Engineer: The target is the bacterial tRNA threonylcarbamoyladenosine biosynthesis protein TsaE: MEFITSSEKETKLLASKFSKKLKTGDVVLLIGPLGAGKTVFAKGILKGLGEKEDSVRSPSFTLIREYHTKQGKVYHIDLYRLRRKEELINLGYQDYFYSPSAVVLVEWANKVEGLIPKGKKVIIDFLGINKRRIKIIE

The starting minibinder is: QEVSEDSYLTLYVPDDPKQLGKPGVEYRYRVYTVKEFKEILKANGYELTSVERDGKHYRVKIDGDTYIVPRASKAAYEKNKAEEAAQ

Predicted complex (target, then binder):
């Protein structure tokens, strides 16, 4: 399915609606260029699962955040700072991709191609300053 | 159960703590004690409020947010320190 959004608010709303289909054991791959809205979509998912807005700042020295939502545990994995997939293995983080008790949200999943399960894909592309094309592949 | 401040963990950080989060800065794998981690966070405007063991990792709470950080060993810490001194 394909959607067009004209603001961050619309992107978050779409993500919140999409989150109603999610259950523990699901993996969501957030795909798109820097600044396209992957994190905005992730925040919309978390809000739809009952989480409050995150702090404005997150430390960049960690790759995995954990949330305890009404619908269960969520791992938000952001691989932006990852240089090589071997670093992920050495840190033991690959186990979090296979979490039957959690929903797993992964940004920059292309950096670890072959190490992550197949999951639902959310592909975000620029259409303009405030416009995005969002493809959801289940 | 409480985790000692002398316990070890792994961070992916720049050499200069003031560069944390900056674009284009080289990050590297570094091993710190929990005490040192607290100091690094405080220097960057964060507060570490809890550390709990979770298998190969620690579940840490920073300004109300929860993160997963890899555990490390004393041997890894000492190796990391020796590598830094050789530079």
């Amino acid at each position: 399915m394909e959607f067009i959004t004209s603001s961050e608010k619309e992107t978050k709303l779409l993500a919140s609606k999409f989150s109603k289909k999610l259950k523990t054991g699901d993996v969501v791959l957030l795909i798109g260029p820097l600044g396209a809205g992957k994190t905005v979509f992730a925040k919309g998912i978390l809000k739809g699962l009952g989480e409050k807005e995150d702090s404005v700042r997150s430390p960049s020295f960690t790759l995995i955040r954990e949330y305890h939502t009404k619908q269960g545990k969520v791992y938000h994995i952001d691989l932006y700072r990852l240089r090589r997939k071997e670093e992920l293995i050495n840190l033991g983080y690959q186990d979090y991709f296979y979490s039957p008790s959690a929903v797993v949200l992964v940004e920059w999943a292309n950096k670890v191609e072959g190490l992550i399960p197949k999951g639902k894909k959310v592909i975000i592309d620029f259409l303009g300053i405030n416009k995005r094309r969002i493809k959801i592949i289940e | 159960q409480e985790v000692s401040e002398d316990s070890y963990l792994t961070l992916y950080v720049p050499d200069d703590p003031k560069q944390l989060g900056k674009p284009g800065v080289e990050y590297r794998y570094r091993v710190y004690t929990v005490k040192e981690f607290k100091e690094i966070l405080k220097a960057n405007g964060y507060e570490l409020t809890s550390v709990e063991r979770d298998g190969k990792h620690y579940r840490v709470k920073i300004d109300g947010d929860t993160y997963i950080v890899p555990r490390a060993s004393k041997a890894a810490y000492e190796k990391n320190k020796a590598e830094e001194a050789a530079q």

Analyst: Every structure and outcome here is a prediction, and none comes from a binding measurement.

Engineer: What does Y46T do? The binder's Tyr46 sits in a loop against the target's Arg57 and Pro59.

Analyst: It is predicted to be neutral, so the starting design remains the parent. Thr46 makes no lasting contact, and the unchanged outcome suggests the ring's packing contributes little here.

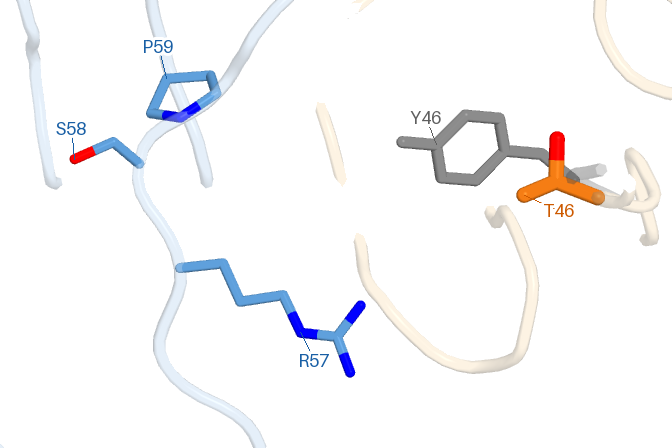
Y46T, with the old side chain gray, the new one orange, and the target's Arg57, Ser58 and Pro59 blue. Only one of the repeated predictions is pictured each time, with dashes for its possible hydrogen bonds; some don't hold up in repeat predictions, and the text doesn't count them.

Engineer: And V25I, where a loop valine grazes the target's Arg81?

Analyst: The modelled interface holds level, and the parent stays. Ile25 also only brushes Arg81, so its extra carbon seems to find nothing useful.

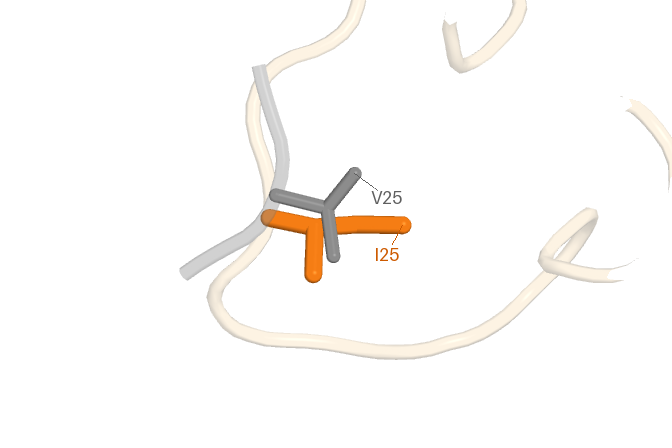
V25I, with no target residue near enough to draw.

Engineer: Next is Y12F+Y67M. Binder Tyr12, in strand 1, touches target Arg81, while Tyr67, in strand 5, meets target Pro59, Thr62 and Arg65.

Analyst: The modelled interface improves, and both substitutions enter the parent. Phe12 pairs its backbone with target Phe61 and contacts Leu63 and Arg81. Met67 lies along target Ser60, Phe61, Thr62 and Arg65. Flexible methionine may follow this surface better than a rigid ring, but this step cannot apportion the credit.

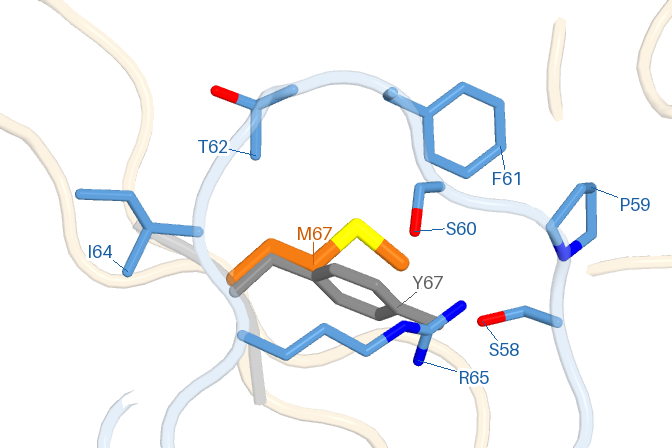
Y67M beside the target's Pro59, Ser60, Phe61, Thr62 and Arg65.

Engineer: What about L11K? That strand 1 leucine only skims the target's Phe61.

Analyst: It is predicted to diminish binding sharply and is discarded. No reliable placement emerges, so contacts cannot explain the loss. Possibly lysine puts a charge where the binder needs hydrophobic packing.

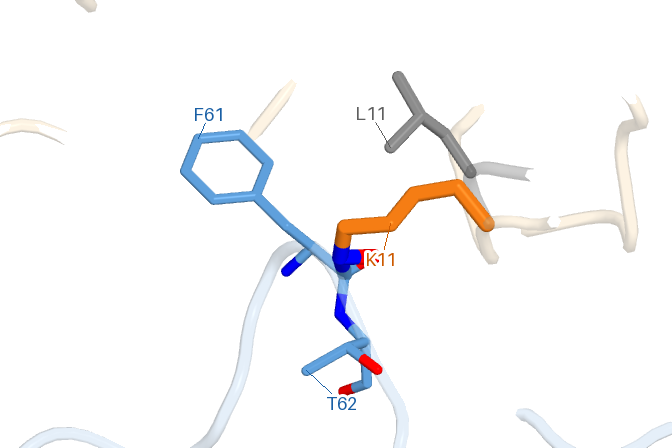
L11K near the target's Phe61 and Thr62.

Engineer: Y29F removes a hydroxyl in strand 2, where the tyrosine rests on target Glu87 and Leu91. What follows?

Analyst: This is predicted to boost binding and is carried forward. Phe29 keeps both contacts and adds target Leu63, Leu82 and Tyr93. That largely hydrophobic patch probably accepts a ring more readily without a hydroxyl to bury.

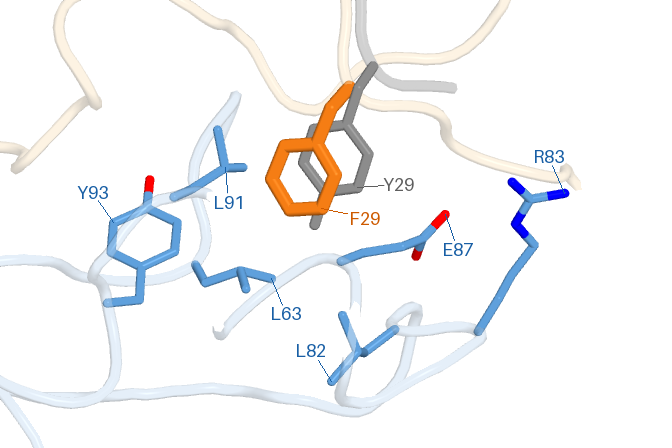
Y29F among the target's Leu63, Leu82, Glu87, Leu91 and Tyr93.

Engineer: How does P23E+F29V fare? The binder's loop Pro23 has no stable partner, and Phe29 occupies that patch.

Analyst: The modelled interface deteriorates greatly, so neither is kept. Glu23 gains a salt bridge to target Arg81, but Val29 reaches only target Leu91. Lost packing is the likely cause, although removing proline could also loosen the loop.

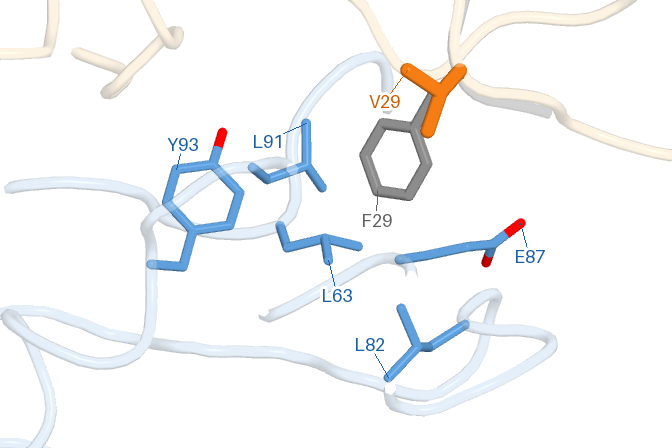
F29V facing the target's Leu63, Leu82, Glu87, Leu91 and Tyr93.

Engineer: And H57M, in strand 4? The histidine hydrogen-bonds to the backbone of target Leu91 and touches Gly92, Tyr93 and Tyr96.

Analyst: It is predicted to be beneficial and joins the parent. Met57 gives up the hydrogen bond but keeps the other contacts. A pliable, nonpolar side chain may suit those tyrosine rings better than polar histidine.

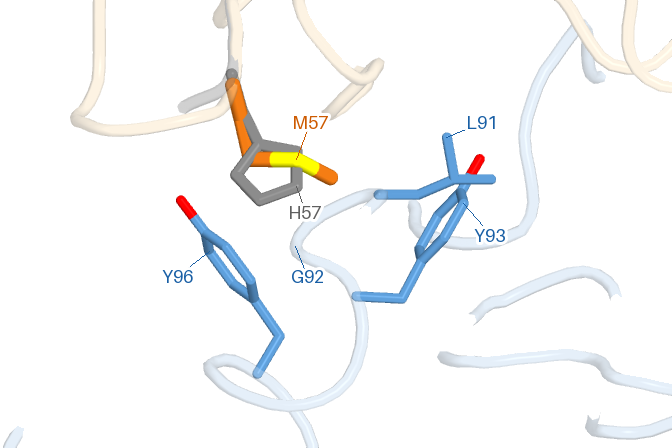
H57M against the target's Leu91, Gly92, Tyr93 and Tyr96.

Engineer: M67Y restores tyrosine where methionine contacts target Ser60, Phe61, Thr62 and Arg65. What happens?

Analyst: The reversal is predicted to be deleterious, so Met67 stays. Tyr67 trades target Ser60 for Pro59, and the binder's Asp65 loses its hold on target Val56 and Arg57. This isolates a preference for methionine, perhaps because it lets the neighboring binder residues settle against the target loop.

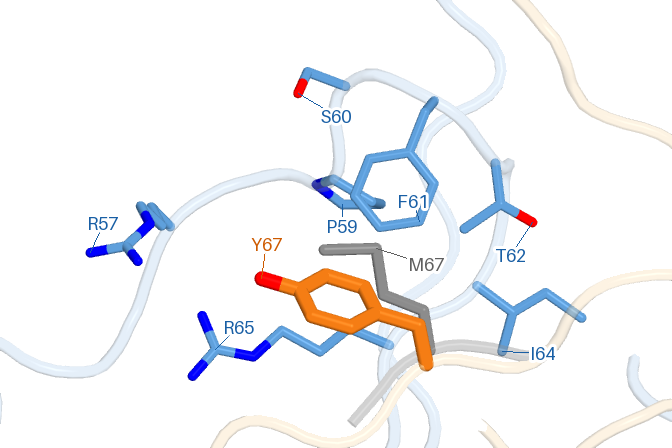
M67Y beside the target's Arg57, Pro59, Ser60, Phe61, Thr62 and Arg65.

Engineer: What of V25D? In this parent, the valine's backbone hydrogen-bonds to target Arg81.

Analyst: Predicted binding is about unchanged, and the parent stands. Asp25 merely grazes Arg81, and the binder's Lys22 loses its backbone bond to that arginine. An acid placed near a positive charge does not necessarily form a salt bridge.

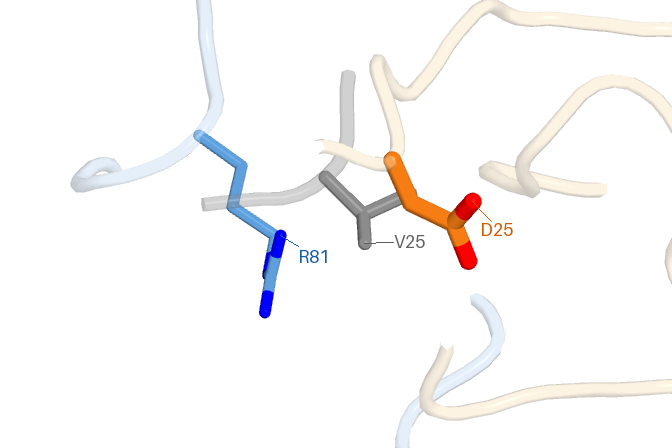
V25D near the target's Arg81.

Engineer: Consider R59E+D65E. Binder Arg59, in strand 4, forms a salt bridge with target Glu66, near Lys73. Binder Asp65, in strand 5, pairs with target Arg65, touches Val56 and hydrogen-bonds to Arg57 and Ser58.

Analyst: Together they are predicted to diminish binding and are dropped. Glu65 retains most contacts, though not the bond to Arg57's backbone, while Glu59 now faces the like-charged Glu66. Repulsion is a plausible cause, but neither substitution is isolated.

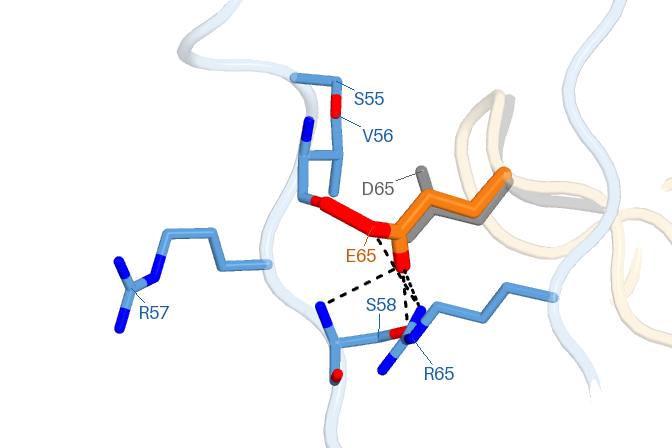
D65E with the target's Val56, Arg57, Ser58 and Arg65.

Engineer: And E26Q, at a loop glutamate that leans on target Arg83 and forms a salt bridge with it?

Analyst: The effect is predicted to be neutral, leaving the parent as it is. Gln26 still touches Arg83 without the charge pairing, so that bridge appears dispensable.

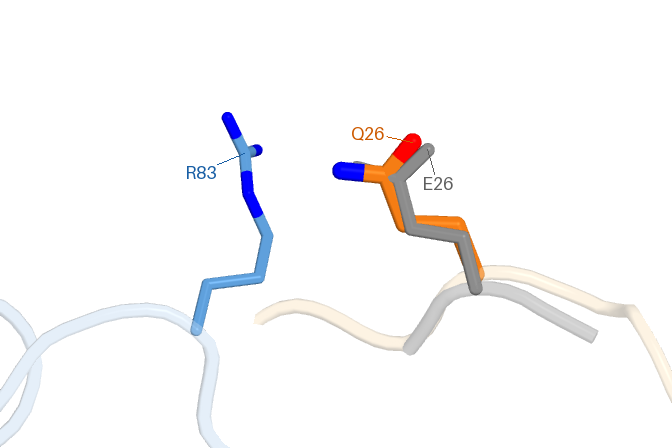
E26Q next to the target's Arg83.

Engineer: What comes of F29D+M67Y? Binder Phe29 sits among target Leu63, Leu82, Glu87, Leu91 and Tyr93, and binder Met67 runs along target Ser60, Phe61, Thr62 and Arg65.

Analyst: The modelled interface deteriorates severely, and neither is kept. Asp29 loses the packing and sits near the like-charged target Glu87, while Tyr67 again exchanges target Ser60 for Pro59. M67Y alone costs less, which implicates the aspartate, probably a poor match for a hydrophobic patch bordered by an acid.

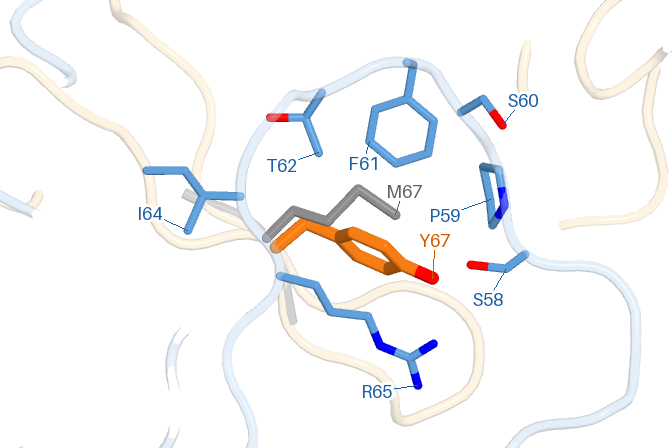
M67Y alongside the target's Pro59, Ser60, Phe61, Thr62 and Arg65.

Engineer: R59K changes the arginine paired with target Glu66 and close to Lys73. What is the result?

Analyst: The modelled interface is about as good, and the parent keeps Arg59. Lys59 preserves the salt bridge, consistent with positive charge mattering more here than side-chain shape.

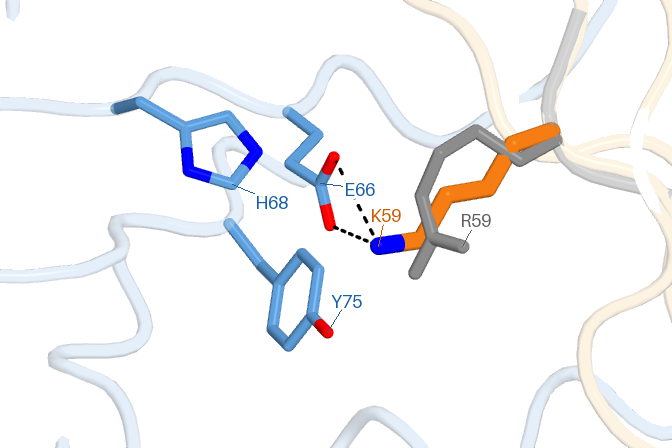
R59K near the target's Glu66, His68 and Tyr75.

Engineer: What does I62P do in strand 4, where isoleucine rests against target Phe61?

Analyst: It is predicted to be strongly deleterious and is rejected. Pro62 still touches Phe61, but binder Asp65 loses contact with target Val56 and the backbone of Ser58. Proline lacks an amide hydrogen and restricts the backbone, so it probably distorts the strand.

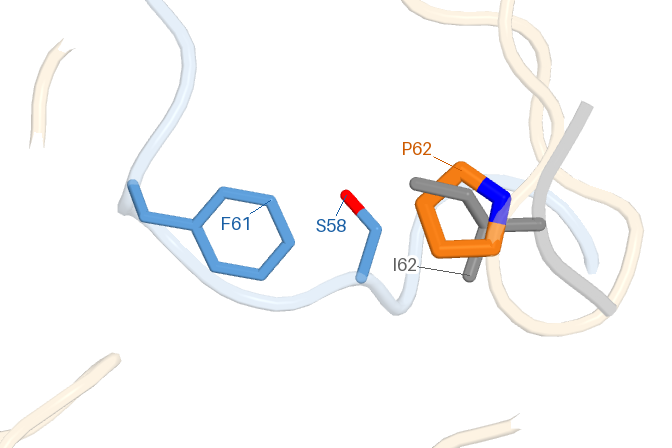
I62P by the target's Ser58 and Phe61.

Engineer: How about F12Y+M67Y? Binder Phe12 meets target Phe61, Leu63 and Arg81, while Met67 lines target Ser60 through Thr62, plus Arg65.

Analyst: The modelled interface deteriorates, and the parent is retained. Tyr12 adds hydrogen bonds to target Glu87 and the backbones of Arg81 and Arg83, but leaves Leu63. Tyr67 loses target Ser60 and Phe61. M67Y alone gives a similar setback, so the new bonds apparently fail to compensate, and any preference at binder position 12 remains unresolved.

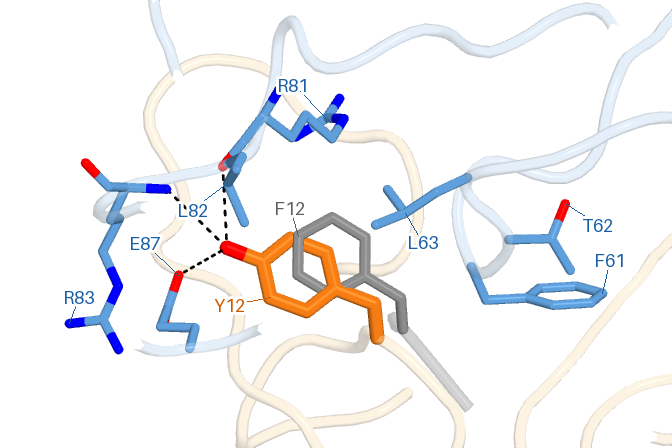
F12Y among the target's Phe61, Leu63, Arg81, Arg83 and Glu87.

Engineer: And I68S? This strand 5 isoleucine makes backbone hydrogen bonds with target Thr62 and Ile64, and nestles against Ile64, Glu66 and Tyr96.

Analyst: Predicted binding diminishes steeply, so Ile68 stays. Ser68 keeps the backbone bonds and still touches Ile64 and Tyr96, but loses Glu66. Small, polar serine likely buries much less hydrophobic surface.

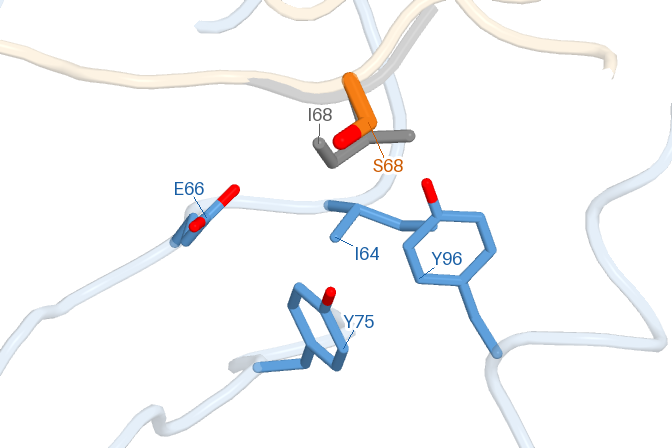
I68S against the target's Ile64, Glu66, Tyr75 and Tyr96.

Engineer: Which design is best overall?

Analyst: Y12F+Y29F+H57M+Y67M, whose confidently modelled interface is far better than the starting one: QEVSEDSYLTLFVPDDPKQLGKPGVEYRFRVYTVKEFKEILKANGYELTSVERDGKMYRVKIDGDTMIVPRASKAAYEKNKAEEAAQ

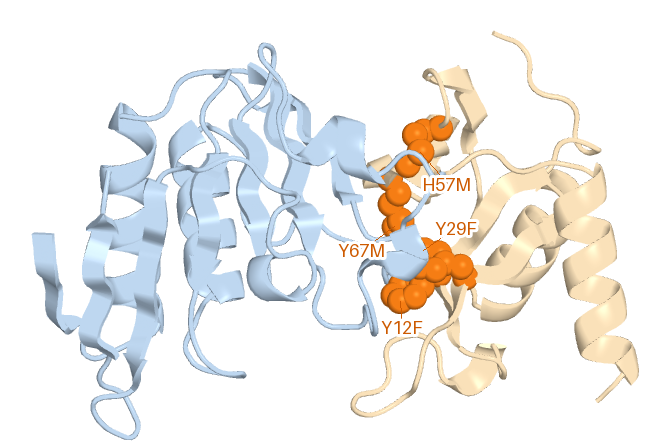
The final complex, with the target pale blue, the binder pale orange and the changed side chains as orange spheres.

Engineer: What does TsaE want from a binder?

Analyst: The predictions favor phenylalanine at binder position 29 for the target's Leu63, Leu82, Leu91 and Tyr93 patch, and methionines at 57 and 67 for its Tyr96 region and Ser60 loop. They favor hydrophobic Ile68 on the binder strand paired with target Ile64, and probably a positive charge at 59 opposite target Glu66. Binder positions 25, 26 and 46 tolerate the changes tried. The predictions disfavor small or acidic residues at 29, lysine at 11, proline at 62, tyrosine at 67 and serine at 68.